Interviewer: The target is a CdiI immunity protein domain-containing protein from Cyanobacteriota, possibly just one domain of it. The site is mostly helical, with some loop residues.

The target sequence is: MINQFPHLTQFFSSYFHQDWPLEADTPSDVVNNYRSSEPRPSVEAASQELSKLLEMPIAPSDLEAFILDELGCYYDPQSENQTVREWLESVQKSLNNPS

The starting design, an 84-residue minibinder, is: MSEIEGRFIRGTEYTERHADMAERYAAKGERLNADIIIAVVETRVRRFMIALDKVEDPELKDFKAEKIAILERAYERVLELKRQ

Structure prediction before any mutation:
Amino acid sequence: MINQFPHLTQFFSSYFHQDWPLEADTPSDVVNNYRSSEPRPSVEAASQELSKLLEMPIAPSDLEAFILDELGCYYDPQSENQTVREWLESVQKSLNNPS
Amino acid sequence: MSEIEGRFIRGTEYTERHADMAERYAAKGERLNADIIIAVVETRVRRFMIALDKVEDPELKDFKAEKIAILERAYERVLELKRQ
């Protein structure tokens, strides 16, 4: 499944690593760092990949396992009372609407 | 062991594990997956090298050199995979 999502794999595996809180105060700050640090075409590709993932008929537990386990995202949005899907939707908005 | 040292110990260890993963994918002929993980290693190396450069504590001089060497080796491992 990672071969369908090369830019999401790079993003989550490299930016949401085990010690991401030493680099950013919030998950939104991590997303902002990614957007400002990587080439614009790569960020746009990641946004397109995220839209494709969110449109897939994928069970919530499979989506959680893909993001948290396979891609190695060390932020679990359920600790903040969000589902993984709800959080990914907020990430998508952030990638499309830089502040 | 400080929080700063822990960050780089874990960060370099997981970078090495990703280089291992890229090599395993390449050995299985799974080239698309290998290339994806190669990019992860390259991104992690770049980011941790930048972060290490900001560490100025002279007591950490040997620690920095050790972690830089680990990152350089991981980078060379995936650079070799890119040539295949």

What kind of evidence are we discussing?

Designer: Every structure and every effect on binding here is computed, not measured. Each round makes a substitution in the best design so far, called the reference, and is judged against it.

Interviewer: What happens with A69->E, in the binder's third helix?

Designer: A69 has no steady contact with the target, and predicted binding is about the same. The glutamate finds no partner either, probably because it lies away from the interface. The reference keeps alanine.

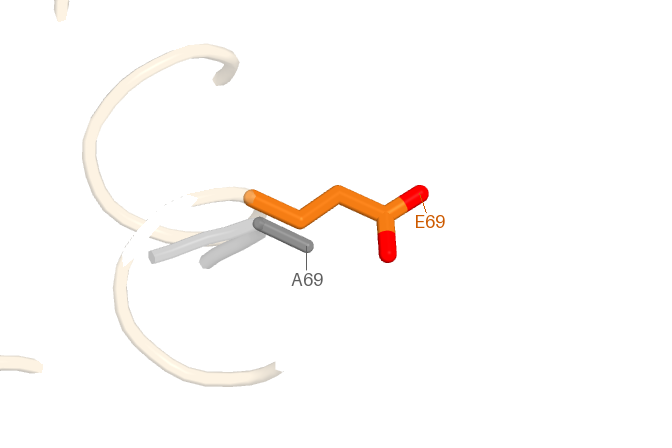
Binder substitution A69->E, with the old side chain gray and the new one orange; target residues, blue in close-ups, are too distant to appear here. Dashes in these pictures mark polar contacts in a single prediction; the description keeps to bonds found in a majority of the models.

Interviewer: And L32->Y, in the second helix, where the leucine only grazes the target's N3?

Designer: Predicted binding is weaker, so leucine stays. The variant has no reliable placement on the target, which leaves its contacts unknown. An aromatic ring may be too bulky for this edge of the site.

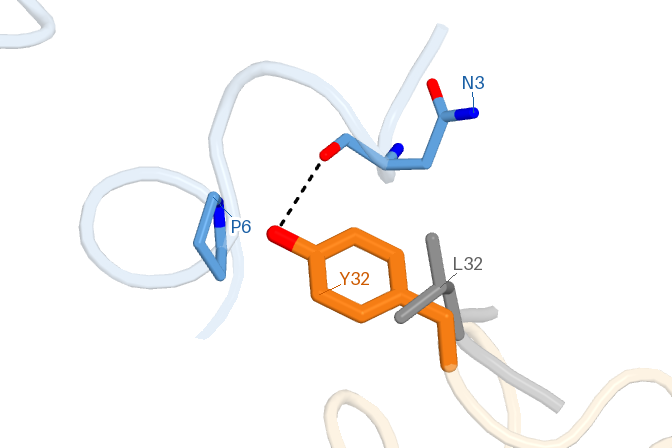
Binder substitution L32->Y beside target residues N3 and P6.

Interviewer: Y14, in the binder's first helix, just brushes the target's Y74. What about Y14->R?

Designer: That makes predicted binding much weaker, and it is not kept. The model cannot place this variant with confidence, and such a light original contact does not explain the loss. The ring might support the binder's own fold, or a positive charge might be unwelcome here.

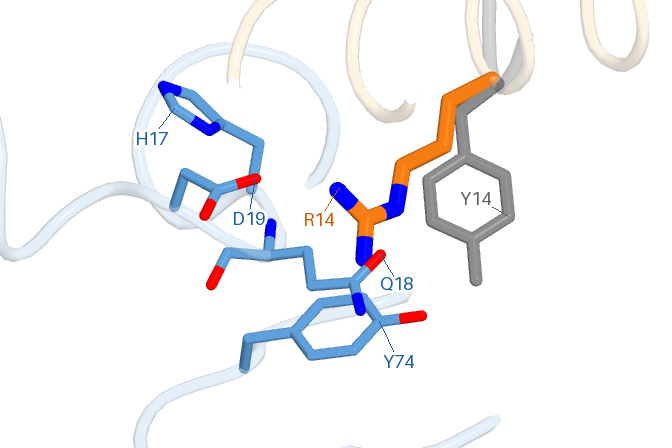
Binder substitution Y14->R, laid onto the reference's pose, with target residues H17, Q18, D19 and Y74.

Interviewer: In the second helix, I36 rests against the target's N3, P6 and T9. How does I36->V fare?

Designer: Predicted binding is much stronger, and this variant becomes the reference. Valine keeps those contacts and adds the target's I2. Elsewhere, binder N33 gains a hydrogen bond to target N3, while binder E3 loses touch with target L22. Valine is branched like isoleucine but one carbon smaller, which probably lets the helix settle more snugly against the target.

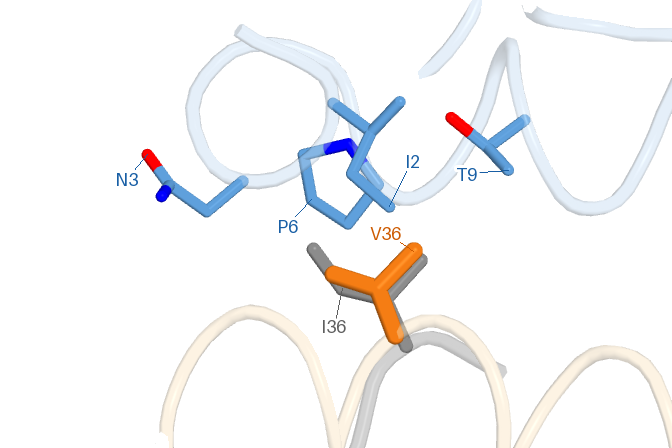
Binder substitution I36->V among target residues I2, N3, P6 and T9.

Interviewer: Along the same helix, R44 hydrogen-bonds to the backbone of target S13 and leans on S14. What does R44->K do?

Designer: It leaves predicted binding essentially unchanged, so the reference stands. Lysine keeps the backbone bond but not the S14 contact. Binder Y14 now touches and hydrogen-bonds to target Q18, while binder R10 and F48 lose their packing against target Q18 and H17, respectively. These gains and losses may cancel.

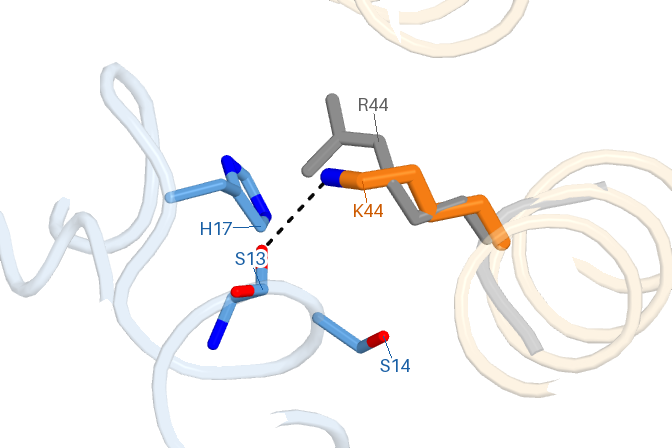
Binder substitution R44->K near target residues S13, S14 and H17.

Interviewer: One turn back, V40 sits against the target's T9 and S13. What comes of V40->L?

Designer: Much weaker predicted binding, so valine remains. No dependable bound arrangement emerges for the variant. Leucine is longer and branches farther from the backbone, so a plausible reading is that it holds the two surfaces apart in the middle of the interface.

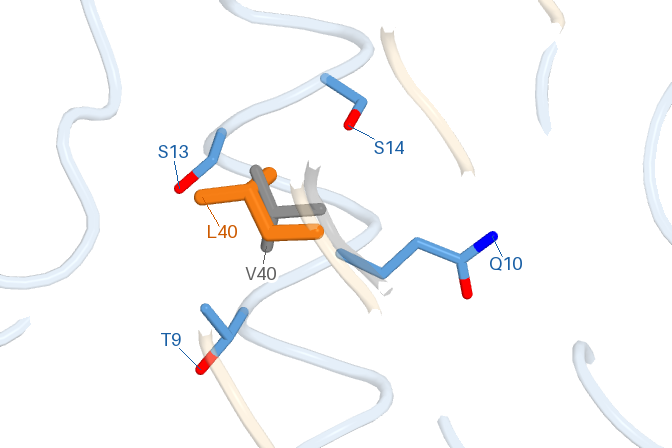
Binder substitution V40->L with target residues T9, Q10, S13 and S14.

Interviewer: R47, also in the second helix, hydrogen-bonds to the backbone of target S14, lies against Y15 and forms a salt bridge with E23. And R47->K?

Designer: Predicted binding holds about level, and arginine stays. Lysine retains the salt bridge and the Y15 contact, and touches S14 without the hydrogen bond. Binder E3 also regains target L22. A long, positively charged side chain seems to supply most of what this position needs.

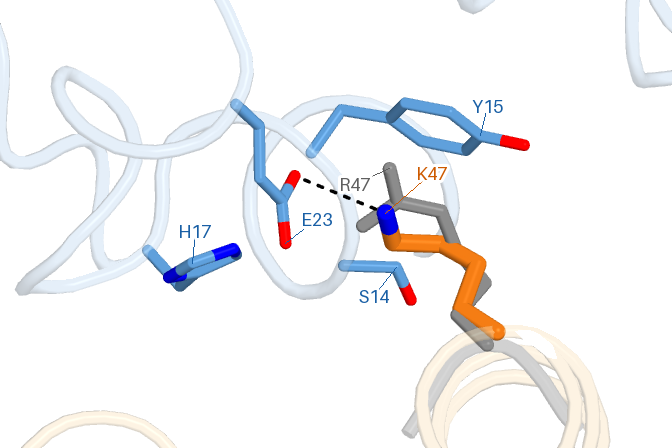
Binder substitution R47->K with target residues S14, Y15, H17 and E23.

Interviewer: In the first helix, R7 lies across the target's D19, L22 and E23, with a salt bridge to E23. What happens with R7->Y?

Designer: This round gives much stronger predicted binding, and Y7 joins V36 in the reference. Tyrosine covers the same residues and replaces the salt bridge with a hydrogen bond to E23. Binder E3 comes back into contact with target L22. The ring probably offers that leucine a broader, more rigid surface, while the hydroxyl still gives the glutamate a polar partner.

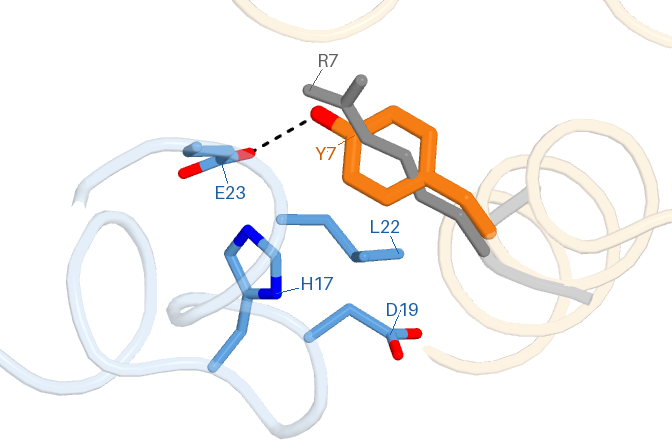
Binder substitution R7->Y beside target residues H17, D19, L22 and E23.

Interviewer: What about R44->L? The arginine there still bonds to the backbone of target S13 and touches S14.

Designer: Predicted binding is stronger, and L44 is carried forward. Leucine rests on S14, and its side chain cannot hydrogen-bond. Instead, binder Y14 takes up the bond to the S13 backbone and packs against target H17, while binder V40 reaches target Q10. Arginine and lysine both occupied that backbone site, so leucine may help by freeing it for the tyrosine.

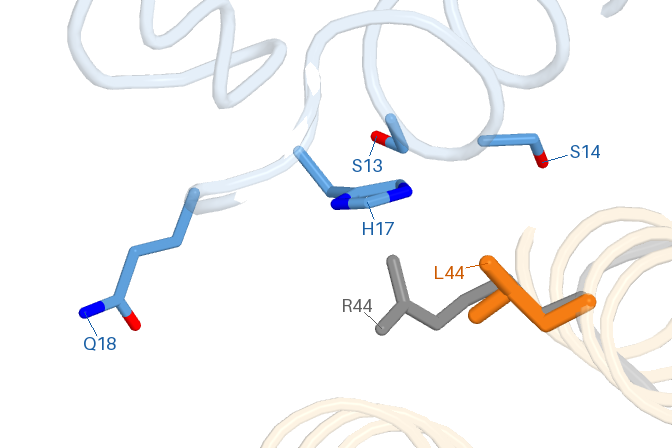
Binder substitution R44->L near target residues S13, S14, H17 and Q18.

Interviewer: Y25, in the first helix, makes glancing contact with the target's I2. How does Y25->M compare?

Designer: There is no real change in predicted binding, and tyrosine stays. Methionine touches I2 just as lightly, suggesting that neither side chain contributes much there.

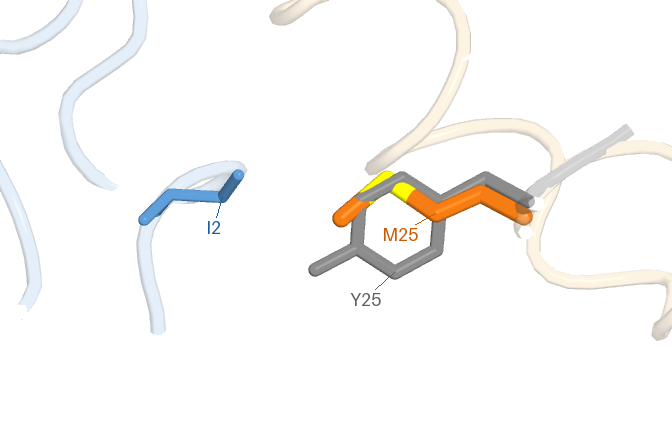
Binder substitution Y25->M near target residue I2.

Interviewer: And R47->Y, replacing the arginine that engages the target's S14 backbone, Y15 and E23?

Designer: Predicted binding becomes much weaker, so the reference keeps arginine. Tyrosine lies against Y15 and E23 and hydrogen-bonds to E23, but the salt bridge and backbone bond are gone, and binder V40 loses target Q10. Lysine also lacked the backbone bond and was tolerated, so the lost charge or the ring's bulk is the likelier cause. The exchange that suits binder position 7 does not transfer here, even though both positions meet E23.

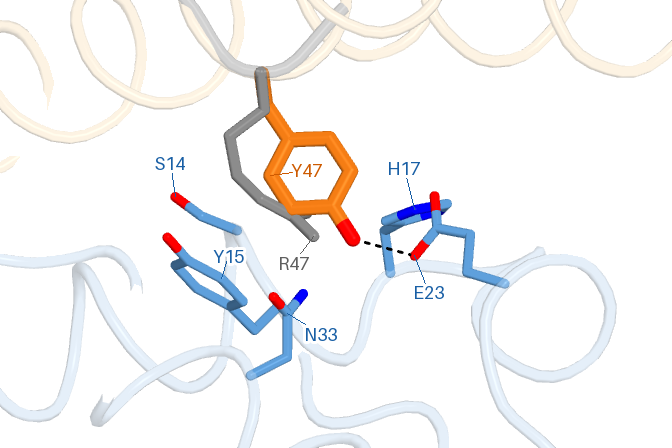
Binder substitution R47->Y with the target's S14, Y15, H17, E23 and N33.

Interviewer: In the current reference, binder L32 packs against target N3. What does L32->S do?

Designer: Predicted binding stays much the same, and serine is not adopted. It hydrogen-bonds to N3, but binder N33 loses its own bond to that residue and binder V36 loses contact with it. This looks like a trade with no net benefit.

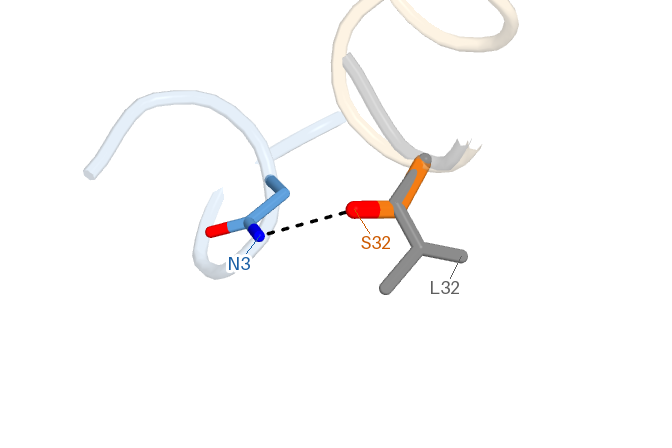
Binder substitution L32->S beside target residue N3.

Interviewer: E3, early in the binder's first helix, rests on target L22. What about E3->I?

Designer: The two are about equal in predicted binding, so glutamate remains. Isoleucine rests on L22 as well. A hydrophobic partner suits leucine in principle, but this contact may be too peripheral to matter.

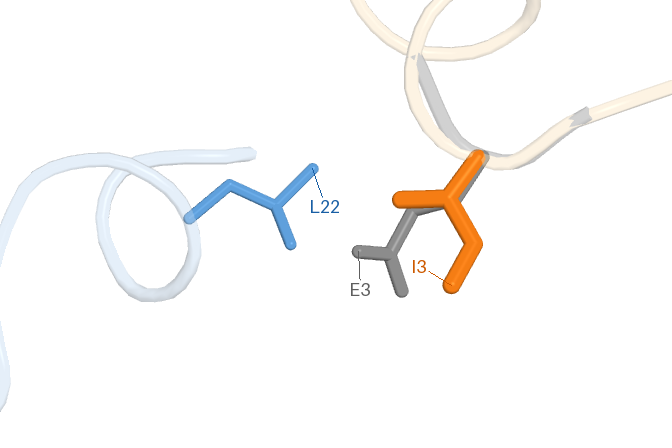
Binder substitution E3->I beside target residue L22.

Interviewer: How does Y25->E fare, given the tyrosine's faint contact with target I2?

Designer: Predicted binding hardly moves, and neither does the reference. Glutamate makes no lasting target contact, and binder N33 slips away from I2. Together with the methionine result, this suggests the interface depends little on position 25.

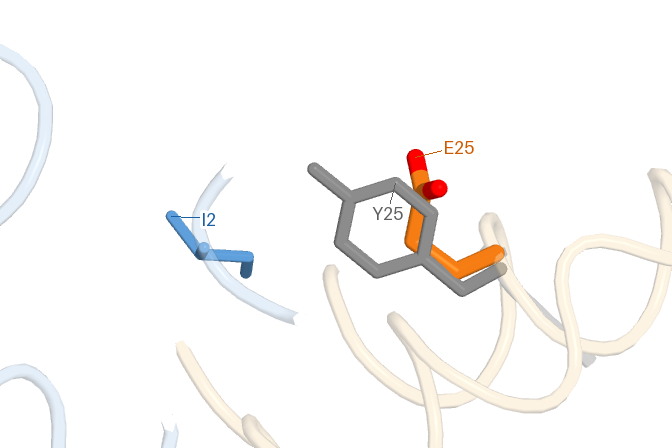
Binder substitution Y25->E near target residue I2.

Interviewer: R46, in the second helix, forms a salt bridge with the target's E38. What follows from R46->K?

Designer: Comparable predicted binding, with arginine retained. Lysine forms the same salt bridge, so either positive side chain appears to serve.

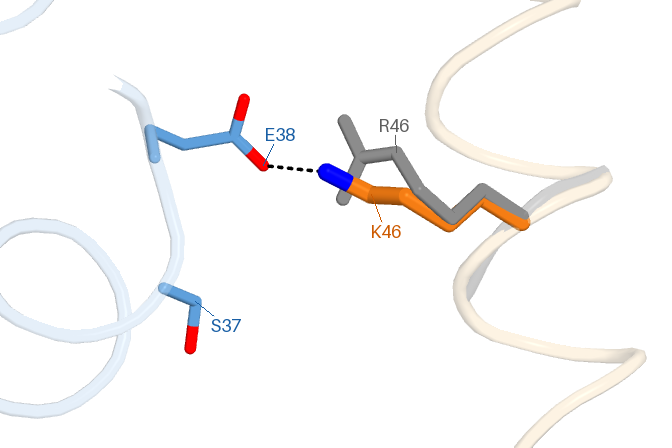
Binder substitution R46->K with target residues S37 and E38.

Interviewer: What about L32->E, in place of the leucine lying against target N3?

Designer: It makes no appreciable difference to predicted binding, and leucine stays. Glutamate also lies against N3, perhaps using its carbon stem while the charge faces water.

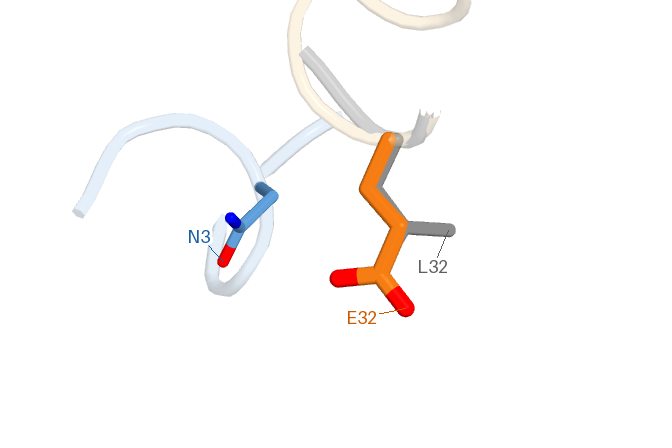
Binder substitution L32->E beside target residue N3.

Interviewer: And L32->Q, at that same contact with N3?

Designer: Predicted binding is again about level, so the reference is unchanged. Glutamine both touches N3 and hydrogen-bonds to it, without evident benefit. Leucine, serine, glutamate and glutamine behave alike, which suggests an exposed position that accepts small or flexible side chains. Only tyrosine, tried in the starting design, fares worse.

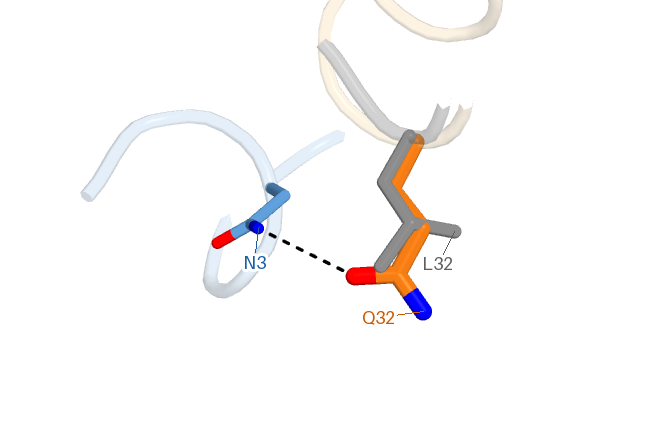
Binder substitution L32->Q beside target residue N3.

Interviewer: Which design is best overall?

Designer: The one carrying R7->Y/I36->V/R44->L. Its predicted binding is much stronger than the starting design's, and its interface is modelled with confidence.

Its sequence is: MSEIEGYFIRGTEYTERHADMAERYAAKGERLNADVIIAVVETLVRRFMIALDKVEDPELKDFKAEKIAILERAYERVLELKRQ

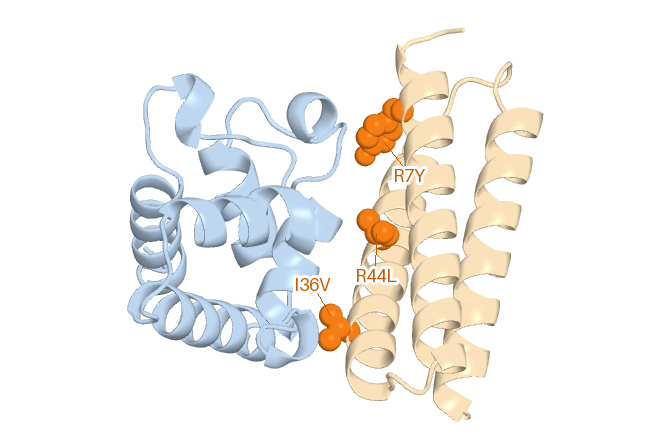
The whole final complex, with the target pale blue, the binder pale orange and the side chains that differ from the start as orange spheres.

Interviewer: So what does this target want from a binder?

Designer: The predictions favor a closely fitting second helix with compact hydrophobic side chains. Binder V36 sits against the target's I2, N3, P6 and T9, and binder V40 against its T9, Q10 and S13. At binder position 44 they favor leucine, which covers target S14 and apparently leaves the S13 backbone to binder Y14. On the first helix, they favor that tyrosine and another at position 7, spanning target D19, L22 and E23.

Binder position 47 is best served by arginine or lysine, paired with target E23, and position 46 accepts either opposite target E38. The modelled interface also pairs binder R10 with target D19, binder N33 and I37 with the target's N-terminal end, binder T43 with target Q10, and binder F48 with target H17, though no round tests those positions.

The predictions argue against larger side chains at binder positions 36 and 40, arginine at 14, and tyrosine at 32 or 47. They are indifferent to the substitutions tried at 3, 25 and 69, and to a new hydrogen bond from 32. What they favor most is a snug central fit, tyrosines on the first helix, and a positive charge kept at 47.